Editing a minibinder against a Bacillaceae transcriptional regulator

The starting design was a helical minibinder of 91 residues that laid its first two helices across a leucine-rich surface of its target, a transcriptional regulator from Bacillaceae. All structures and effects on binding described here were computed, and none was tested experimentally.

Target sequence: MRKLVHPDLENIKLSSVLYALSDPLRLKMVMELLENGELSYKELNNNLPKSTRSHHFKVLRENGVTFTDIRGIQCFVSLRQTDLEKRFPGLLNLLYHAANQFNCKCSL

Starting design: GSKRSAAARFMASLLRYLAEFVIEGPSSKKERRLAKDIVEVLMAQFARFPAITRFLRRIRRILSGRDGRPPSEEEREEIRREFEAAVRELQ

This is the structural model for those sequences.
Amino acid sequence: MRKLVHPDLENIKLSSVLYALSDPLRLKMVMELLENGELSYKELNNNLPKSTRSHHFKVLRENGVTFTDIRGIQCFVSLRQTDLEKRFPGLLNLLYHAANQFNCKCSL
Amino acid sequence: GSKRSAAARFMASLLRYLAEFVIEGPSSKKERRLAKDIVEVLMAQFARFPAITRFLRRIRRILSGRDGRPPSEEEREEIRREFEAAVRELQ
């Protein structure tokens, strides 16, 4: 099973994107992707069980925030940056400002 | 550490963005469209929160005003007051 479900560009809803980002761990994951570009599942560090992490990746993917690319035994995640900018101009900049106001970076 | 959830802090940041957006004045058509869409999503989510709803209705009215004029000092003060009430309601 190599195929993952991603919504078509035309079907990405702003409400779905905002829902996907309302969880602090998903927001942190998105901020890491925004700062670093594409990352593997292994590089998106958290202290959650595998099933919980998999759920968060699924929510981000199915609500149009991220692409997951399967490369052999590894999965890589990237923001749908071009798509989100086309659909919701300025949204990514807003997310960057929102996260930085609360010191959500991993320096802790 | 804070006792507020990160979700509440993210929502407060969206409310702040909307307040600053209308106070700063002229904007592109695409930026205005995004702000309108965010208002509608938040209106639906916070329908039972009177201070947040009052703030969002003011923002929506300003965004629909089409003349693009920046708000007066009186309007800016009312926006600020309503924003602060909305943020308190999130807490």

On binder helix 1, Phe10 rested against the target's Leu21, Leu27 and Ala98, while the binder's Leu14 met target Leu18 and Leu94. Around them, binder Ala6, Arg9, Ser13 and Tyr17 touched target Pro24, Phe102, Ala98 and Leu94, respectively. From helix 2, Lys30 and Leu34 covered the target's Pro89 to Leu91, and Val41 reached its Leu14, Ser15 and Leu18. Each variant was compared with the parent sequence, meaning the best design up to that point.

The first edit, M11Y, replaced a helix 1 methionine that only grazed target Ser22. It was predicted to boost binding greatly and was kept. Tyr11 settled against Ser22, suggesting that a broad, rigid ring covered this spot better than a flexible chain.

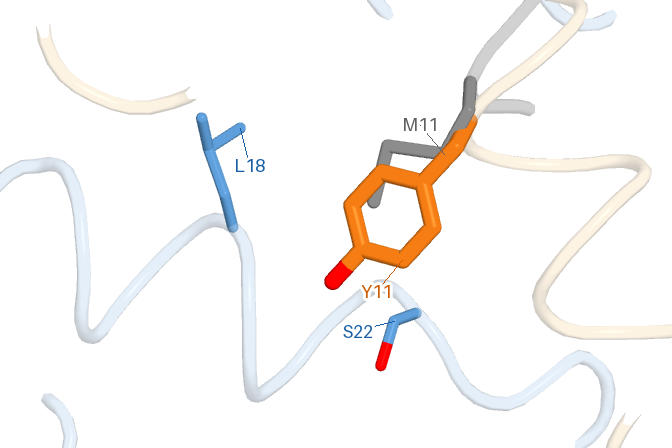
M11Y beside target Leu18 and Ser22, with the old side chain in gray, the new one in orange and target residues in blue. Throughout, dashed lines are the polar contacts of just the one model drawn; only those that persist from model to model count as bonds in the text.

F10S changed the neighboring phenylalanine, which now lay against target Leu21, Ser22 and Leu95. The variant underperformed badly in silico and was dropped. It could not be placed reliably on the target, probably because a small polar serine could not fill the hydrophobic space the ring had occupied.

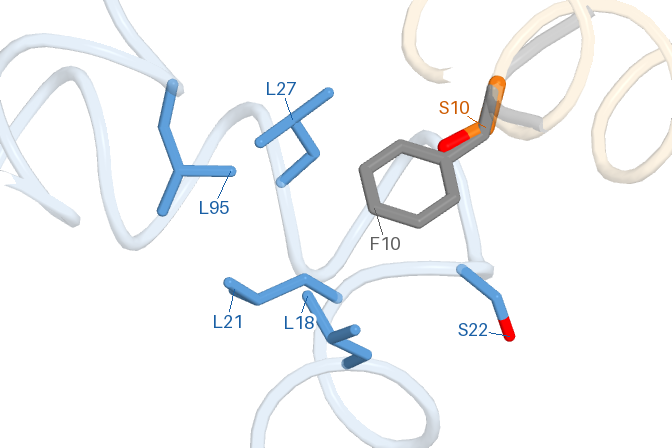
F10S overlaid on the parent's pose, with target Leu18, Leu21, Ser22, Leu27 and Leu95.

Y11Q exchanged the tyrosine on target Ser22 for glutamine. This was far inferior by the score, so Tyr11 stayed. Glutamine made no lasting contact, which, like the light touch of methionine, pointed to a preference for a ring.

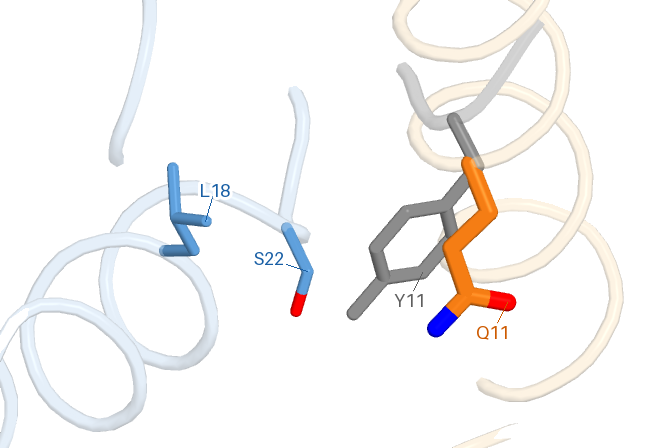
Y11Q with target Leu18 and Ser22.

Farther along helix 1, Y17M replaced a tyrosine that touched target Leu94 and His97. The edit was predicted to impair binding severely and was discarded. Met17 still met Leu94 but not His97, and binder Ala19 lost target Leu108. The ring may have steadied this end of the helix.

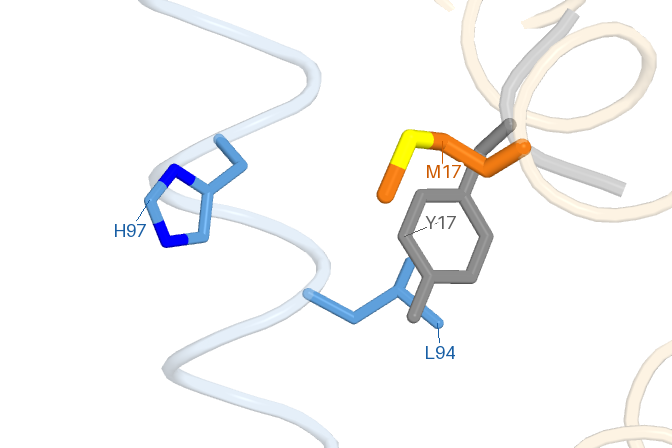
Y17M with target Leu94 and His97.

Q45E+E74A altered positions on helices 2 and 4, neither in regular contact with the target. The pair outperformed the parent sequence in silico and was carried forward. Neither new residue engaged the target, but binder Arg16 gained a hydrogen bond to the backbone of target Cys106. The benefit seemed indirect and could not be assigned to either edit.

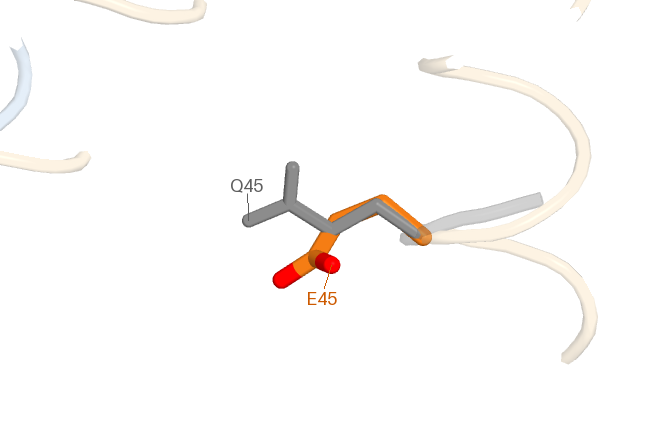
Q45E, with no target residue near enough to draw.

Y17I put isoleucine in place of the tyrosine lying on target Leu94. It was predicted to diminish binding and was not kept. Ile17 touched target Leu94 and Ala98, but the binder's Arg16 lost its hydrogen bond, and its Leu14 and Ala19 left target Leu18 and Leu108, respectively. As with methionine, hydrophobicity alone apparently could not stand in for tyrosine's shape.

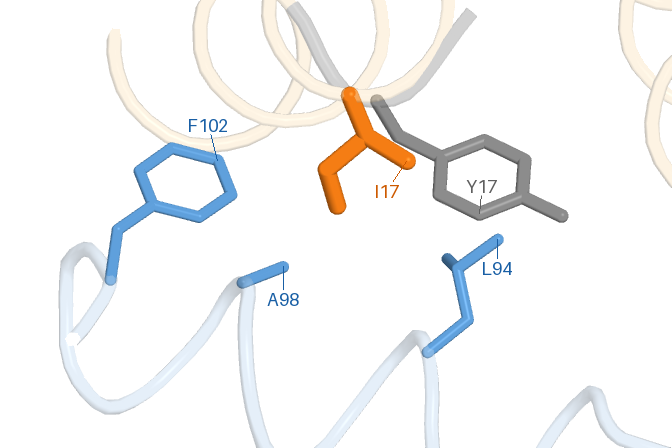
Y17I with target Leu94, Ala98 and Phe102.

R16M+I38M replaced the helix 1 arginine that touched target Gln101 and bonded to Cys106, along with a helix 2 isoleucine that brushed target Leu14 and Leu94. The variant was inferior by the score and was set aside. Met38 nestled against target Leu18 and Leu94, but Met16 only skimmed Gln101. Binder Ala19 and Glu20 also lost target Leu108, and binder Val41 lost target Leu18. Methionine's side chain cannot donate arginine's hydrogen bond, a plausible cost, though neither edit was tested alone.

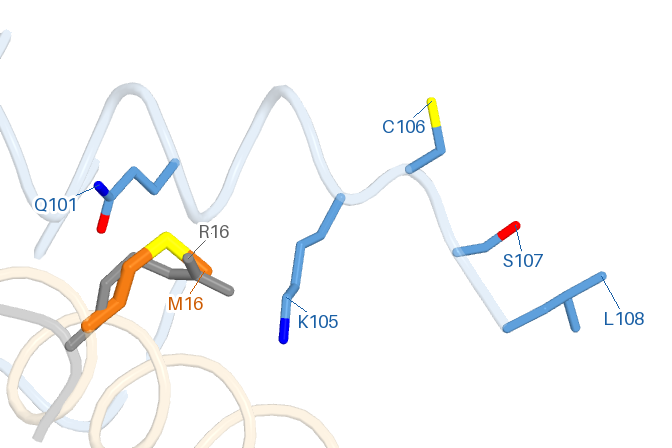
R16M with target Gln101 and Lys105 through Leu108.

Y11Q+S13L changed the helix 1 residues resting on target Ser22 and Ala98, respectively. Predicted binding diminished sharply, and the parent sequence stood. No dependable pose emerged. Y11Q had been very damaging alone, so the result said little about Leu13.

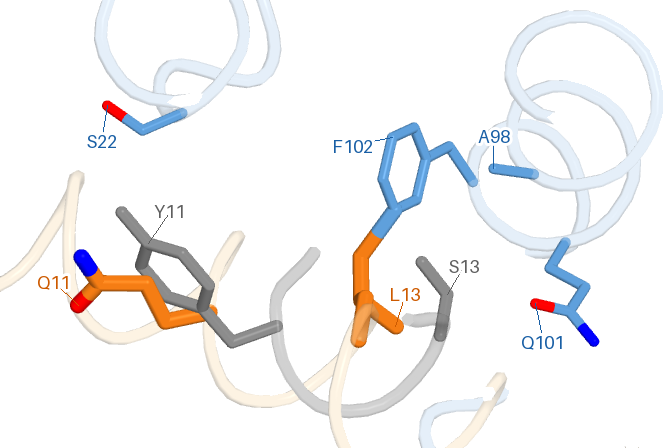
Y11Q+S13L with target Ser22, Ala98, Gln101 and Phe102.

F21A trimmed a helix 1 phenylalanine that had no consistent target partner. It was predicted to improve binding and joined the parent sequence. Ala21 had no partner either, while binder Leu14 gained contact with target Leu94 and binder Glu20 lost target Leu108. Removing bulk may have let the helix settle differently.

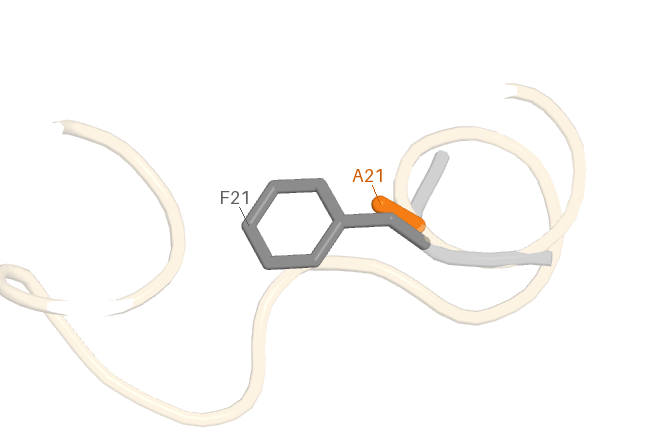
F21A, with no target residue in drawing range.

S5R+K36R placed arginines on helices 1 and 2, at sites that did not hold on to the target. Superior by the score, this variant became the parent sequence. Neither arginine formed a stable contact, so the interface did not explain the gain.

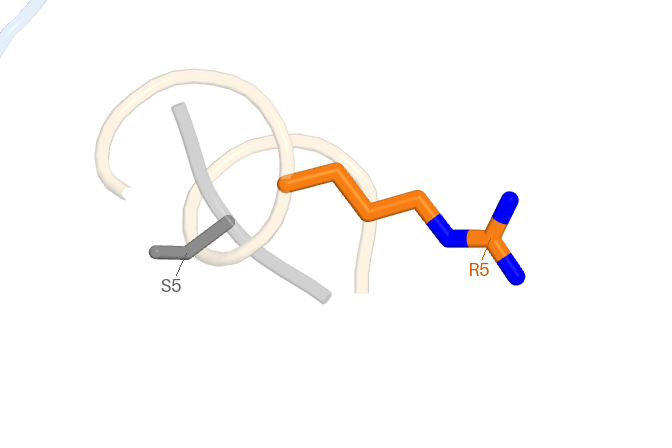
S5R, with no target residue close enough to show.

A7R+Y17I edited a helix 1 alanine that grazed target Ser22 and the tyrosine on target Leu94. The combination underperformed in silico and was dropped. Yet contacts grew: Arg7 hydrogen-bonded to Ser22, Ile17 met target Leu94, His97 and Ala98, and binder Arg9, Phe10 and Arg16 picked up target Phe102, Leu95 and Gln101, respectively. Y17I had already been costly alone, and Arg7 sat near the target's Arg26, where like charges may have repelled.

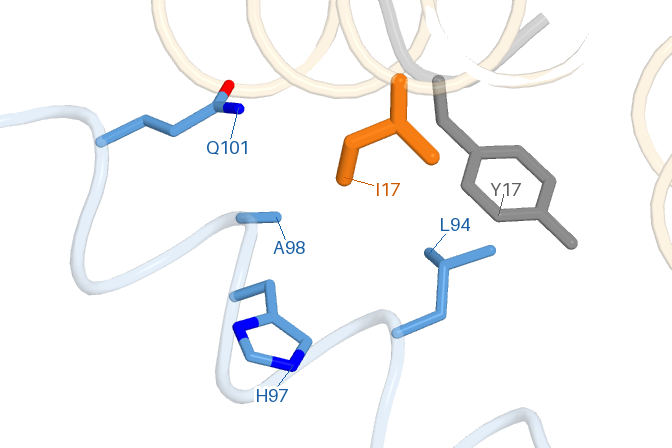
Y17I with target Leu94, His97, Ala98 and Gln101.

K30A+G65E changed the helix 2 lysine lying on target Pro89 and a loop glycine with no regular target contact. Predicted binding was essentially unchanged, and neither edit was kept. Ala30 only brushed Pro89 and Glu65 found no partner, while binder Arg9 and Glu20 gained target Phe102 and Leu108, respectively. The lysine's contact was perhaps minor, or its loss was offset.

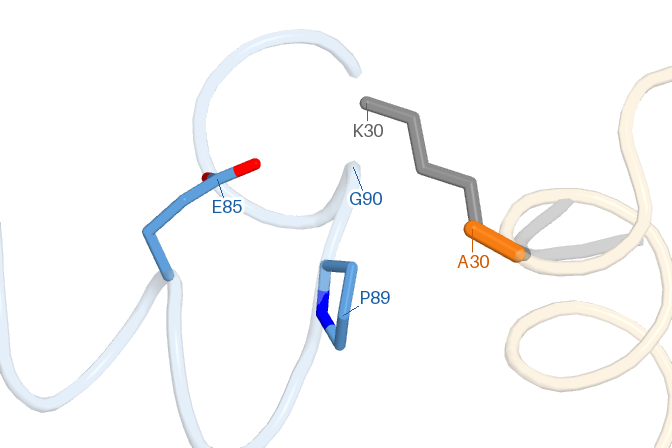
K30A with target Glu85, Pro89 and Gly90.

R66S replaced a binder loop arginine that did not engage the target. The variant was about level by the score, so the parent sequence remained. Serine was equally uninvolved, as expected for a position outside the interface.

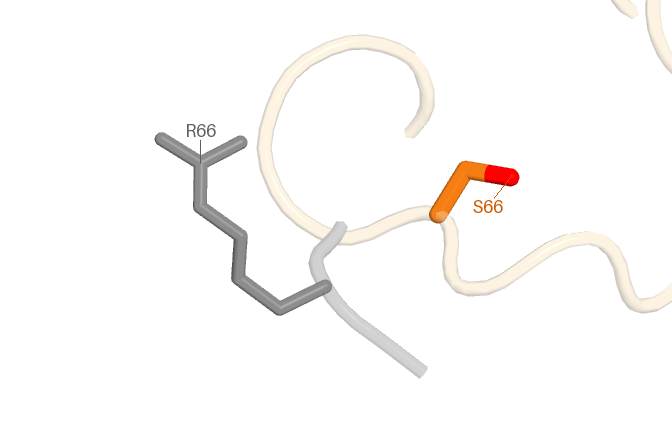
R66S with the parent overlaid on the variant's pose and no target residue near enough to draw.

L34Y enlarged the helix 2 leucine seated on target Gly90 and Leu91. It was predicted to impair binding greatly and was rejected. Tyr34 lay against target Phe88 and Pro89 instead, and binder Phe10 gained target Leu95. The ring was probably too large for the leucine's niche.

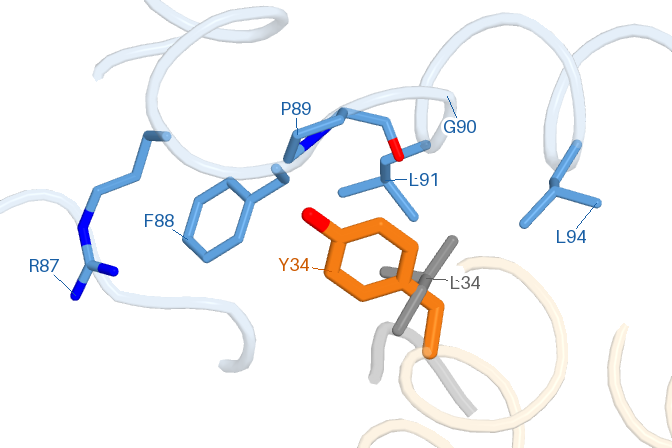
L34Y with target Arg87 through Leu91 and Leu94.

On helix 4, V87P replaced a valine that touched target Cys106. This variant was inferior by the score and was not retained. Pro87 lost the contact and the binder shifted on the target. Proline lacks a backbone amide hydrogen, so it may have distorted the helix.

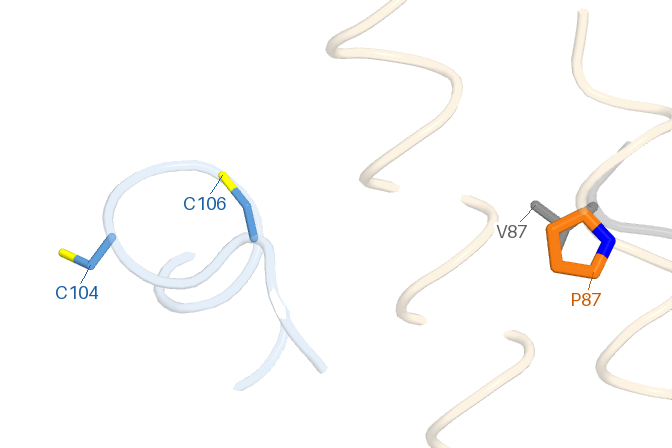
V87P with target Cys104 and Cys106.

E84N changed a glutamate on the same helix that had no steady target partner. It performed about the same in silico and was left out. Asn84 skimmed target Ser107 and Leu108, apparently too lightly to matter.

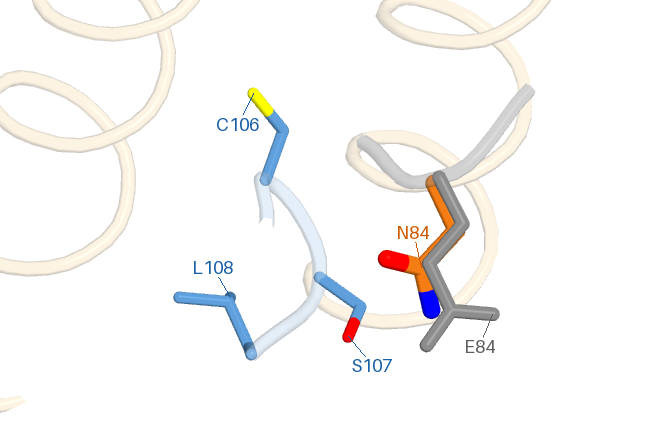
E84N with target Cys106, Ser107 and Leu108.

A6H enlarged the helix 1 alanine resting on target Pro24. Predicted binding hardly moved, and Ala6 stayed. Histidine met the same proline, suggesting that this edge had room for a ring but little use for one.

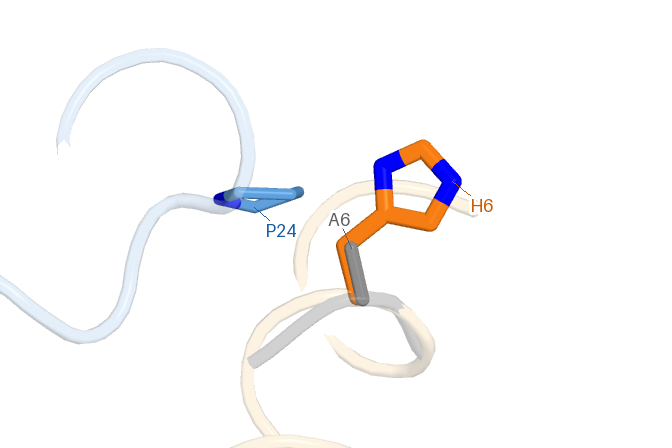
A6H with target Pro24.

The best design overall carried S5R+M11Y+F21A+K36R+Q45E+E74A. It was far superior to the starting design by the score, and its interface was modeled with confidence.

Final design: GSKRRAAARFYASLLRYLAEAVIEGPSSKKERRLARDIVEVLMAEFARFPAITRFLRRIRRILSGRDGRPPSEAEREEIRREFEAAVRELQ

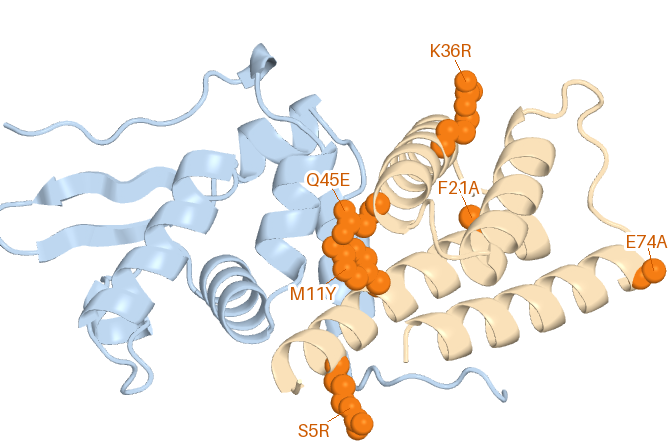
The final complex, with the target in pale blue, the binder in pale orange and side chains that differ from the start as orange spheres.

Against this target, the predictions favored three aromatic residues on binder helix 1: Phe10 on target Leu18, Leu21 and Ser22, Tyr11 on target Ser22, and Tyr17 on target Leu94. Aliphatic side chains completed the surface. Binder Leu34 suited target Gly90 and Leu91 much better than tyrosine, while binder Leu14 and Val41, neither of them varied, both met target Leu18. At the target's tail, binder Arg16 donated a hydrogen bond to the backbone, at Lys105 in the final model, and binder Phe83 and Val87 lay against target Cys106.

The predictions also favored alanine over phenylalanine at binder position 21 and tolerated the changes tried at 6, 30, 65, 66 and 84. They argued against replacing the three rings with polar or aliphatic side chains, putting a bulky ring at 34 or a proline at 87, and, less certainly, giving up Arg16 or bringing positive charge near target Arg26.